Tuning an antibody Fv against a cytidine deaminase

This site posed a mixed chemical problem: arginines and a lysine shared the surface with small polar residues and nonpolar patches, so a binder had to accommodate charge, hydrogen bonding and shape together. The target was a cytidine deaminase from Acidithiobacillaceae. All structures and effects described here were computed predictions for the binding interface, not measurements.

Target sequence: MNTPLIASEISEAVLAQLRKAAEEMLQRAYAPYSHFPVGAALLTGSGRIFQGCNIENAAYPSGLCAEAVAIGQMIATLGSRPIRAAYIACKGHSPAWPCGSCRQRLNEFASPTMWVYTATLAGSPQRMAFSDLLPNSFGAMNLQKGGCQ

Starting Fv: VH: EVQLQESGPSLVKPSQTLSLTCSVTGDSITSGLWSWIRKFPGNKLEYMGYINPSGDTDYHPSLKSRISITRDTSKNQYYLQLNSVTTEDTATYYCARTEEGYWGQGTSVTVSS VL: DIVLTQSPATLSVTPGDSVSLSCRASQSIAKELHWYQQKSHESPRLLIKYANQLVSGIPSRFSGSGSGTDFTLSINSVETEDFGMYFCQQEFDLPLTFGGGTKLEIK

Numbering is sequential along each chain, without an antibody numbering scheme. Residues marked heavy or light belong to the Fv, and the partners they touch belong to the target. Each design was built on, and compared with, the best one so far, called the working design.

1. Light F92M changed a CDR-L3 phenylalanine that only grazed Gly45, Arg84 and Ser111 through Thr113. My guess from the prediction was that it strengthened binding, and it became the working design. The methionine settled against Pro82, Ser111 and Pro112, and light Glu32 gained a salt bridge to Arg81, although contacts with Leu5, Ile6 and Leu78 faded. A flexible chain probably fitted the proline-rich patch better than a rigid ring.

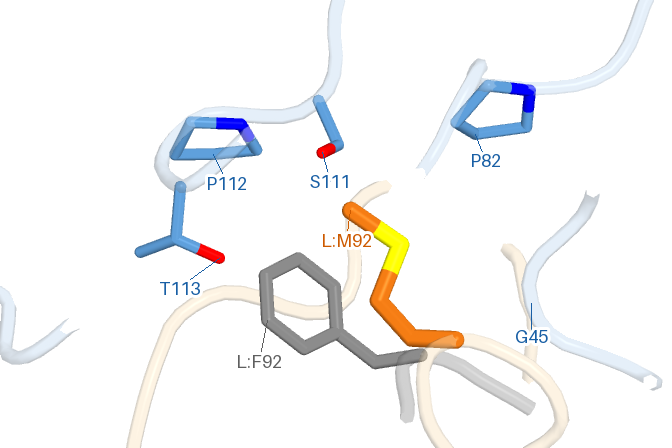
Light F92M near target Pro82, Ser111 and Pro112, with the old side chain gray, the new one orange and target residues blue. Each close-up shows one of several predicted models, with close polar atoms joined by dashes; the text goes by what most predictions agree on, which may be fewer bonds.

2. Heavy Y50F+N52W+D58Y came with light D93V. In CDR-H2, Tyr50 and Asn52 had hydrogen-bonded to Gln17, and Asp58 to Ser11; light Asp93 in CDR-L3 had bonded to Ser8 and paired with Arg84. The complex was predicted to bind less tightly than the working design. Heavy Trp52 reached Val14, Gln17, Ile49 and the Gly47 backbone, but the pose shifted and those original polar links vanished. The new contacts apparently did not compensate, though no single mutation could be blamed.

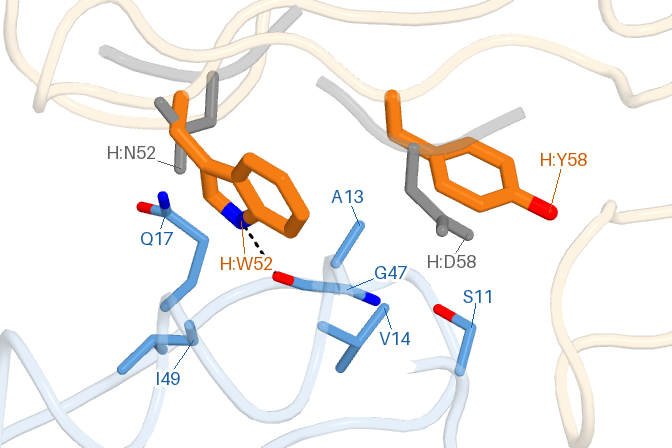
Heavy N52W+D58Y with target Ser11, Val14, Gln17, Gly47 and Ile49.

3. Heavy L33F+S54R came with light E32Y+Y50R. Heavy Leu33 (CDR-H1) had rested on Gly47 and Arg48, and heavy Ser54 (CDR-H2) had brushed Lys20. Light Glu32 (CDR-L1) and Tyr50 (CDR-L2) had both held Arg81. Modelled binding was worse than the working design's. Heavy Arg54 found Glu24 and light Tyr32 bonded to Ser80, but the salt bridges to Arg81 and Lys20 disappeared. Light Arg50 also put positive charge beside Arg81, a plausible source of repulsion.

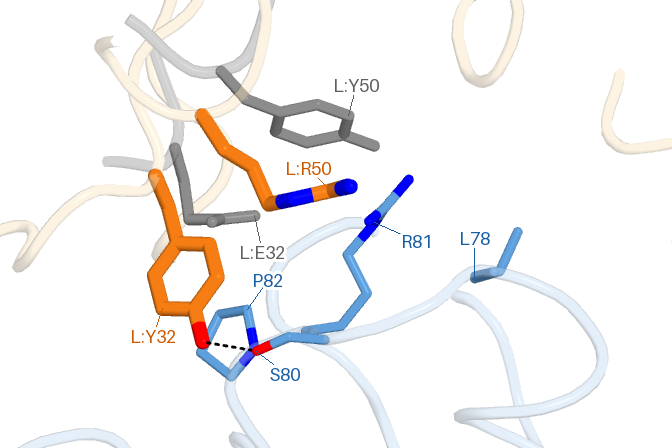
Light E32Y+Y50R with target Ser80, Arg81 and Pro82.

4. Heavy L33I+Y50M+S54V+E99Q replaced Leu33 against Gly47 and Arg48, Tyr50 against Gln17 and Gly47, Ser54 near Lys20, and the CDR-H3 glutamate paired with Arg48. In silico, affinity declined sharply. No reliable binding arrangement emerged, so there were no new contacts to read. Neutralizing the partner of Arg48 was one suspect among several.

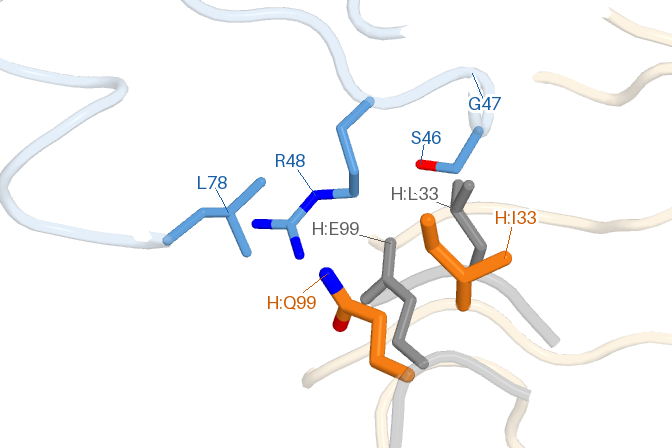
Heavy L33I+E99Q laid onto the working design's pose, with target Ser46, Gly47, Arg48 and Leu78.

5. Heavy N52S+D58I came with light A30G+Y50D. Heavy Asn52 and Asp58 had bonded to Gln17 and Ser11, light Ala30 (CDR-L1) had skimmed Pro82, and light Tyr50 had lain against Arg81 and bonded to it. The set weakened predicted affinity. Of the new residues, only heavy Ile58 kept a contact, with Val14, and heavy Asp56 lost its salt bridge to Lys20. Light Asp50 did not engage Arg81 despite its opposite charge, perhaps because it was too short.

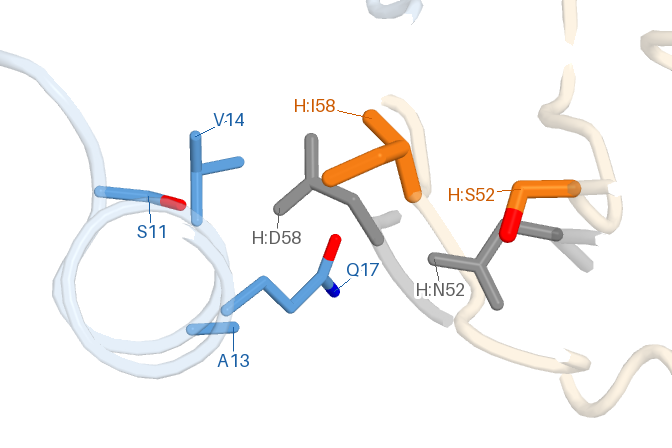
Heavy N52S+D58I with target Ser11, Val14 and Gln17.

6. Light Q27A trimmed a CDR-L1 glutamine that made only glancing contact with Leu5 and Ile6. Checked in silico, it looked like a wash and was not kept. The alanine had no lasting contact, suggesting that this edge of the interface contributed little.

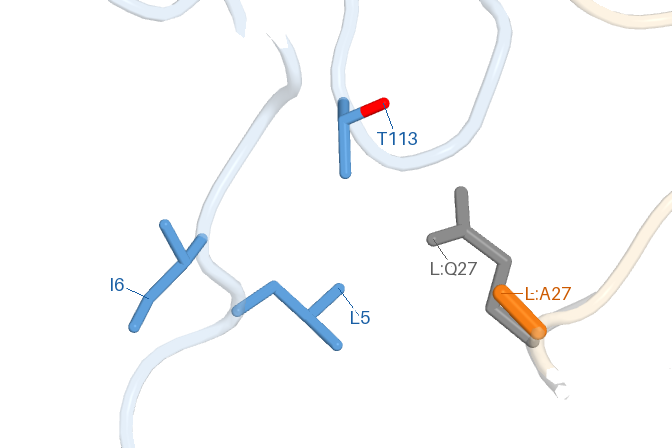
Light Q27A near target Leu5 and Ile6.

7. Heavy Y50W enlarged the CDR-H2 tyrosine that bonded to Gln17 and lay over Gly47. My reading of the prediction was that it weakened binding greatly. The model could not place the Fv with confidence. The bulkier ring may not have fitted, and it lacked the tyrosine hydroxyl, as had the phenylalanine and methionine tried there.

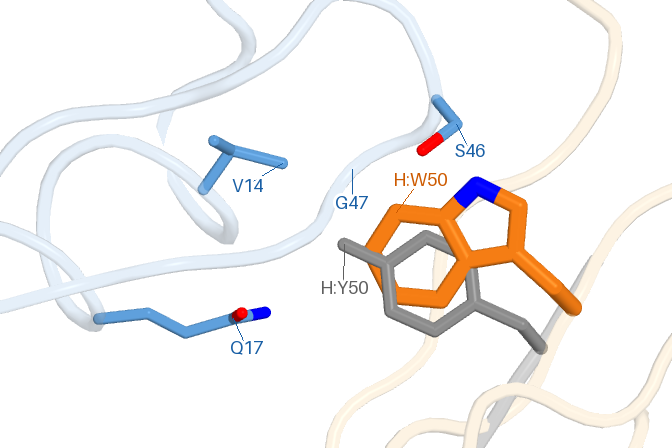
Heavy Y50W with target Val14, Gln17, Ser46 and Gly47.

8. Heavy P53E replaced a CDR-H2 proline that had no persistent contact with the target. The complex was predicted to bind more tightly, and this became the working design. The glutamate formed a salt bridge with Arg48, already paired with heavy Glu99. That added charge complementarity seemingly outweighed the loss of the hydrogen bond from heavy Asn52 to Gln17.

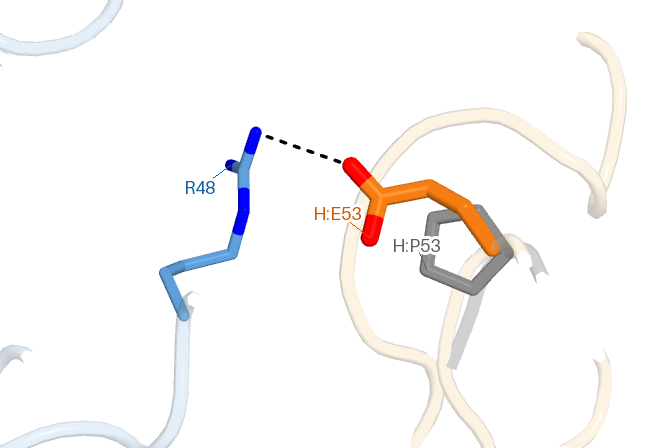
Heavy P53E beside target Arg48.

9. Light E32F replaced the CDR-L1 glutamate that paired with Arg81 and touched Pro82. Computed binding was worse than the working design's. The ring lay against both residues, and light Glu91 took up a salt bridge to Arg81, but light Tyr50 no longer rested on that arginine. Together with the earlier tyrosine substitution, this suggested that an acid suited the position better than an aromatic ring.

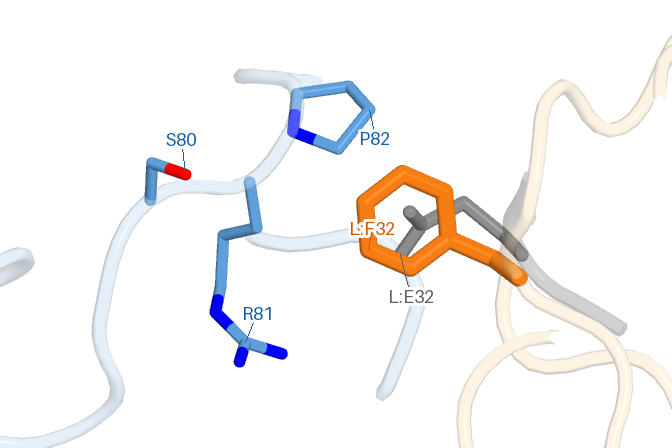
Light E32F with target Ser80, Arg81 and Pro82.

10. Heavy D58H changed the CDR-H2 aspartate that bonded to Ser11 and touched Val14. In silico, affinity declined. Histidine kept Val14 but lost Ser11, as tyrosine and isoleucine had, and heavy Tyr50 lost its bond to Gln17. A small carboxylate probably fitted this polar network better.

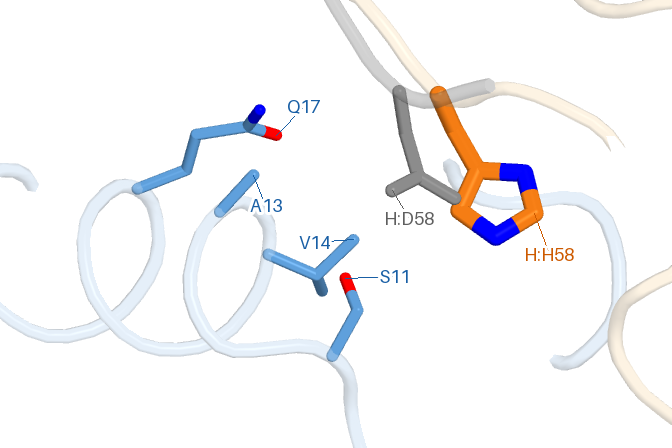
Heavy D58H with target Ser11, Val14 and Gln17.

11. Heavy E53Q+D56L+E99V came with light M92I. Heavy Glu53 and Glu99 had paired with Arg48, heavy Asp56 (CDR-H2) with Lys20, and light Met92 had covered Pro82, Ser111 and Pro112. The combination weakened predicted affinity severely. It gave no trustworthy complex to inspect. Stripping so much negative charge from a basic site was a likely cause, but the mutations could not be separated.

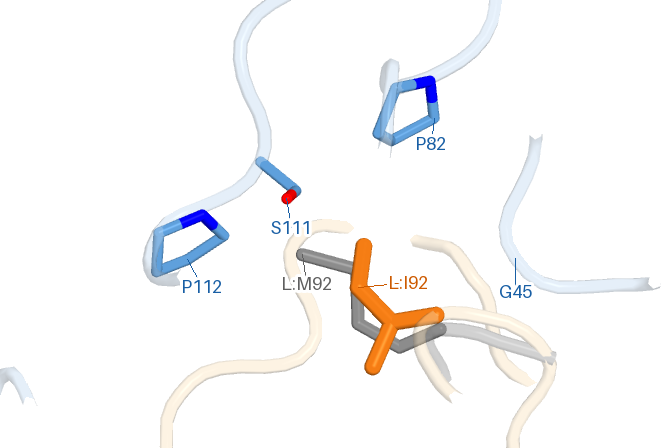
Light M92I with target Pro82, Ser111 and Pro112.

12. Light D93Y replaced the CDR-L3 aspartate that bonded to Ser8 and paired with Arg84. The in silico check looked about even, so the working design stayed. Tyrosine lay against Ser8 and Arg84 and hydrogen-bonded to Thr113, apparently making up for the lost polar links.

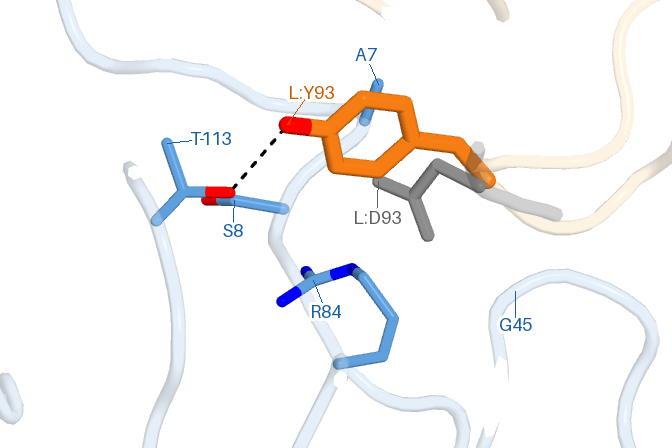
Light D93Y with target Ser8, Arg84 and Thr113.

13. Heavy E53N+T57G+D58H came with light Y50H. In CDR-H2, Glu53 had paired with Arg48, the Thr57 backbone had bonded to Gln17, and Asp58 to Ser11; light Tyr50 had held Arg81. My guess from the model was a large loss of binding. Heavy His58 and light His50 bonded to Gln17 and Arg81, respectively, but heavy Asn53 and Gly57 were disengaged. Heavy Tyr50 lost its contacts and heavy Asp56 lost its Lys20 salt bridge, suggesting a broad disruption of the loop.

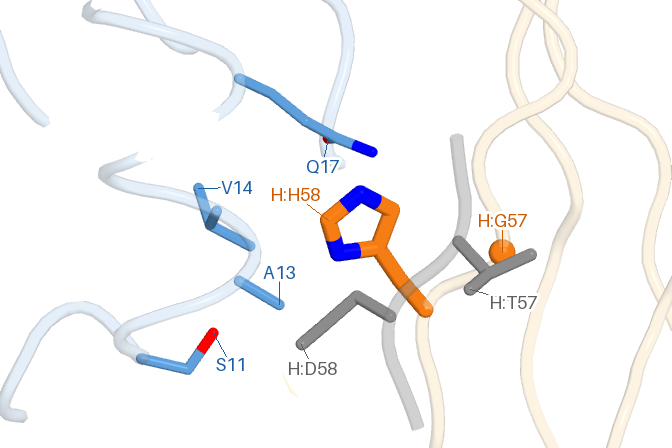
Heavy T57G+D58H with target Ser11, Ala13, Val14 and Gln17.

14. Light Q27A was tried on the current working design, where the glutamine still just brushed Leu5 and Ile6. The complex was predicted to bind about as tightly, and the mutation was not kept. Alanine again stayed clear of the target, consistent with a peripheral position.

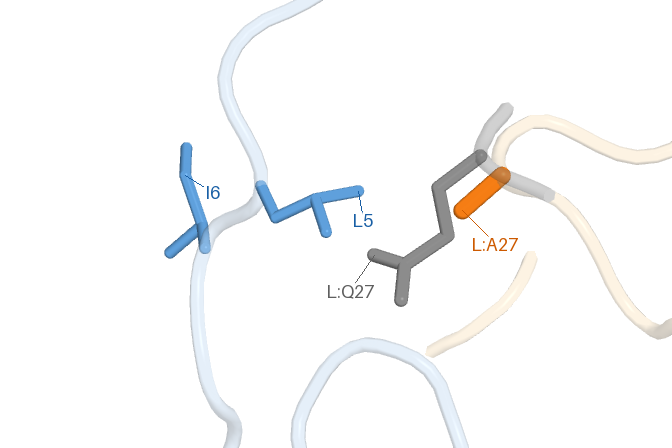
Light Q27A beside target Leu5 and Ile6.

15. Heavy G101P came with light I29V+A30L+D93Y. Heavy Gly101 (CDR-H3) and light Ile29 and Ala30 (CDR-L1) had no stable target contacts, while light Asp93 held Ser8 and Arg84. Predicted binding was better than the working design's, and the set was kept. Light Leu30 covered Pro82, Ser111 and Pro112, and light Tyr93 touched Ala7, Ser8 and Arg84 and bonded to Thr113. Heavy Glu99 gained Ser46 and Leu78, while heavy Pro101 and light Val29 remained out of contact. Since D93Y alone had been neutral, the leucine's nonpolar contact was an attractive explanation, but no design isolated it.

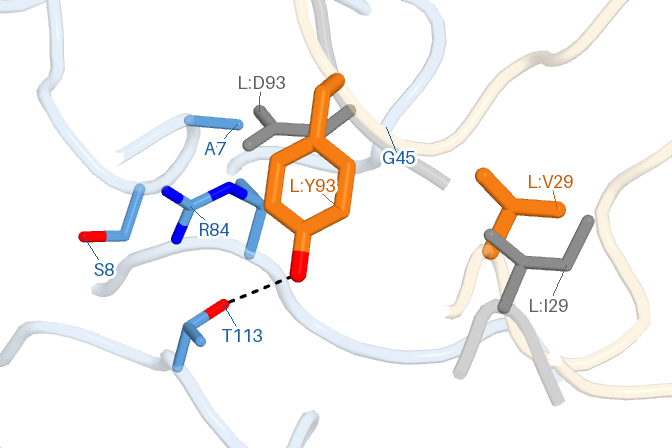
Light I29V+D93Y with target Ala7, Ser8, Arg84 and Thr113.

Design 15 was the best overall, with a confidently modelled interface and far better predicted binding than the start. It carried heavy P53E+G101P and light I29V+A30L+F92M+D93Y.

Final Fv: VH: EVQLQESGPSLVKPSQTLSLTCSVTGDSITSGLWSWIRKFPGNKLEYMGYINESGDTDYHPSLKSRISITRDTSKNQYYLQLNSVTTEDTATYYCARTEEPYWGQGTSVTVSS VL: DIVLTQSPATLSVTPGDSVSLSCRASQSVLKELHWYQQKSHESPRLLIKYANQLVSGIPSRFSGSGSGTDFTLSINSVETEDFGMYFCQQEMYLPLTFGGGTKLEIK

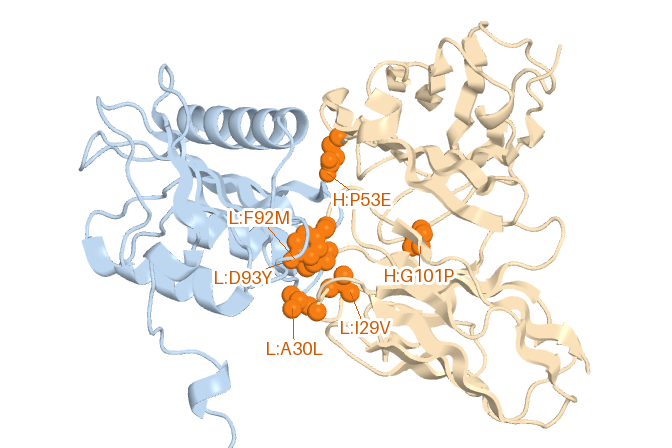
The whole final complex, with the target pale blue, the Fv pale orange and side chains that differ from the start as orange spheres.

For this target, the predictions favored acids facing the basic residues: heavy Glu53 and Glu99 at Arg48, heavy Asp56 at Lys20, and light Glu32 at Arg81, with light Tyr50 alongside. They favored keeping the CDR-H2 hydrogen bonds, from heavy Tyr50 and the heavy Thr57 backbone to Gln17 and from heavy Asp58 to Ser11. The patch around Pro82 and Pro112 suited aliphatic side chains, namely light Met92 and probably light Leu30. Light position 93 accepted aspartate or tyrosine, and light position 27 mattered little. They argued against tryptophan at heavy 50, histidine at heavy 58 and phenylalanine at light 32 and, less directly, against placing positive charge beside Arg81 or neutralizing the acids around Arg48.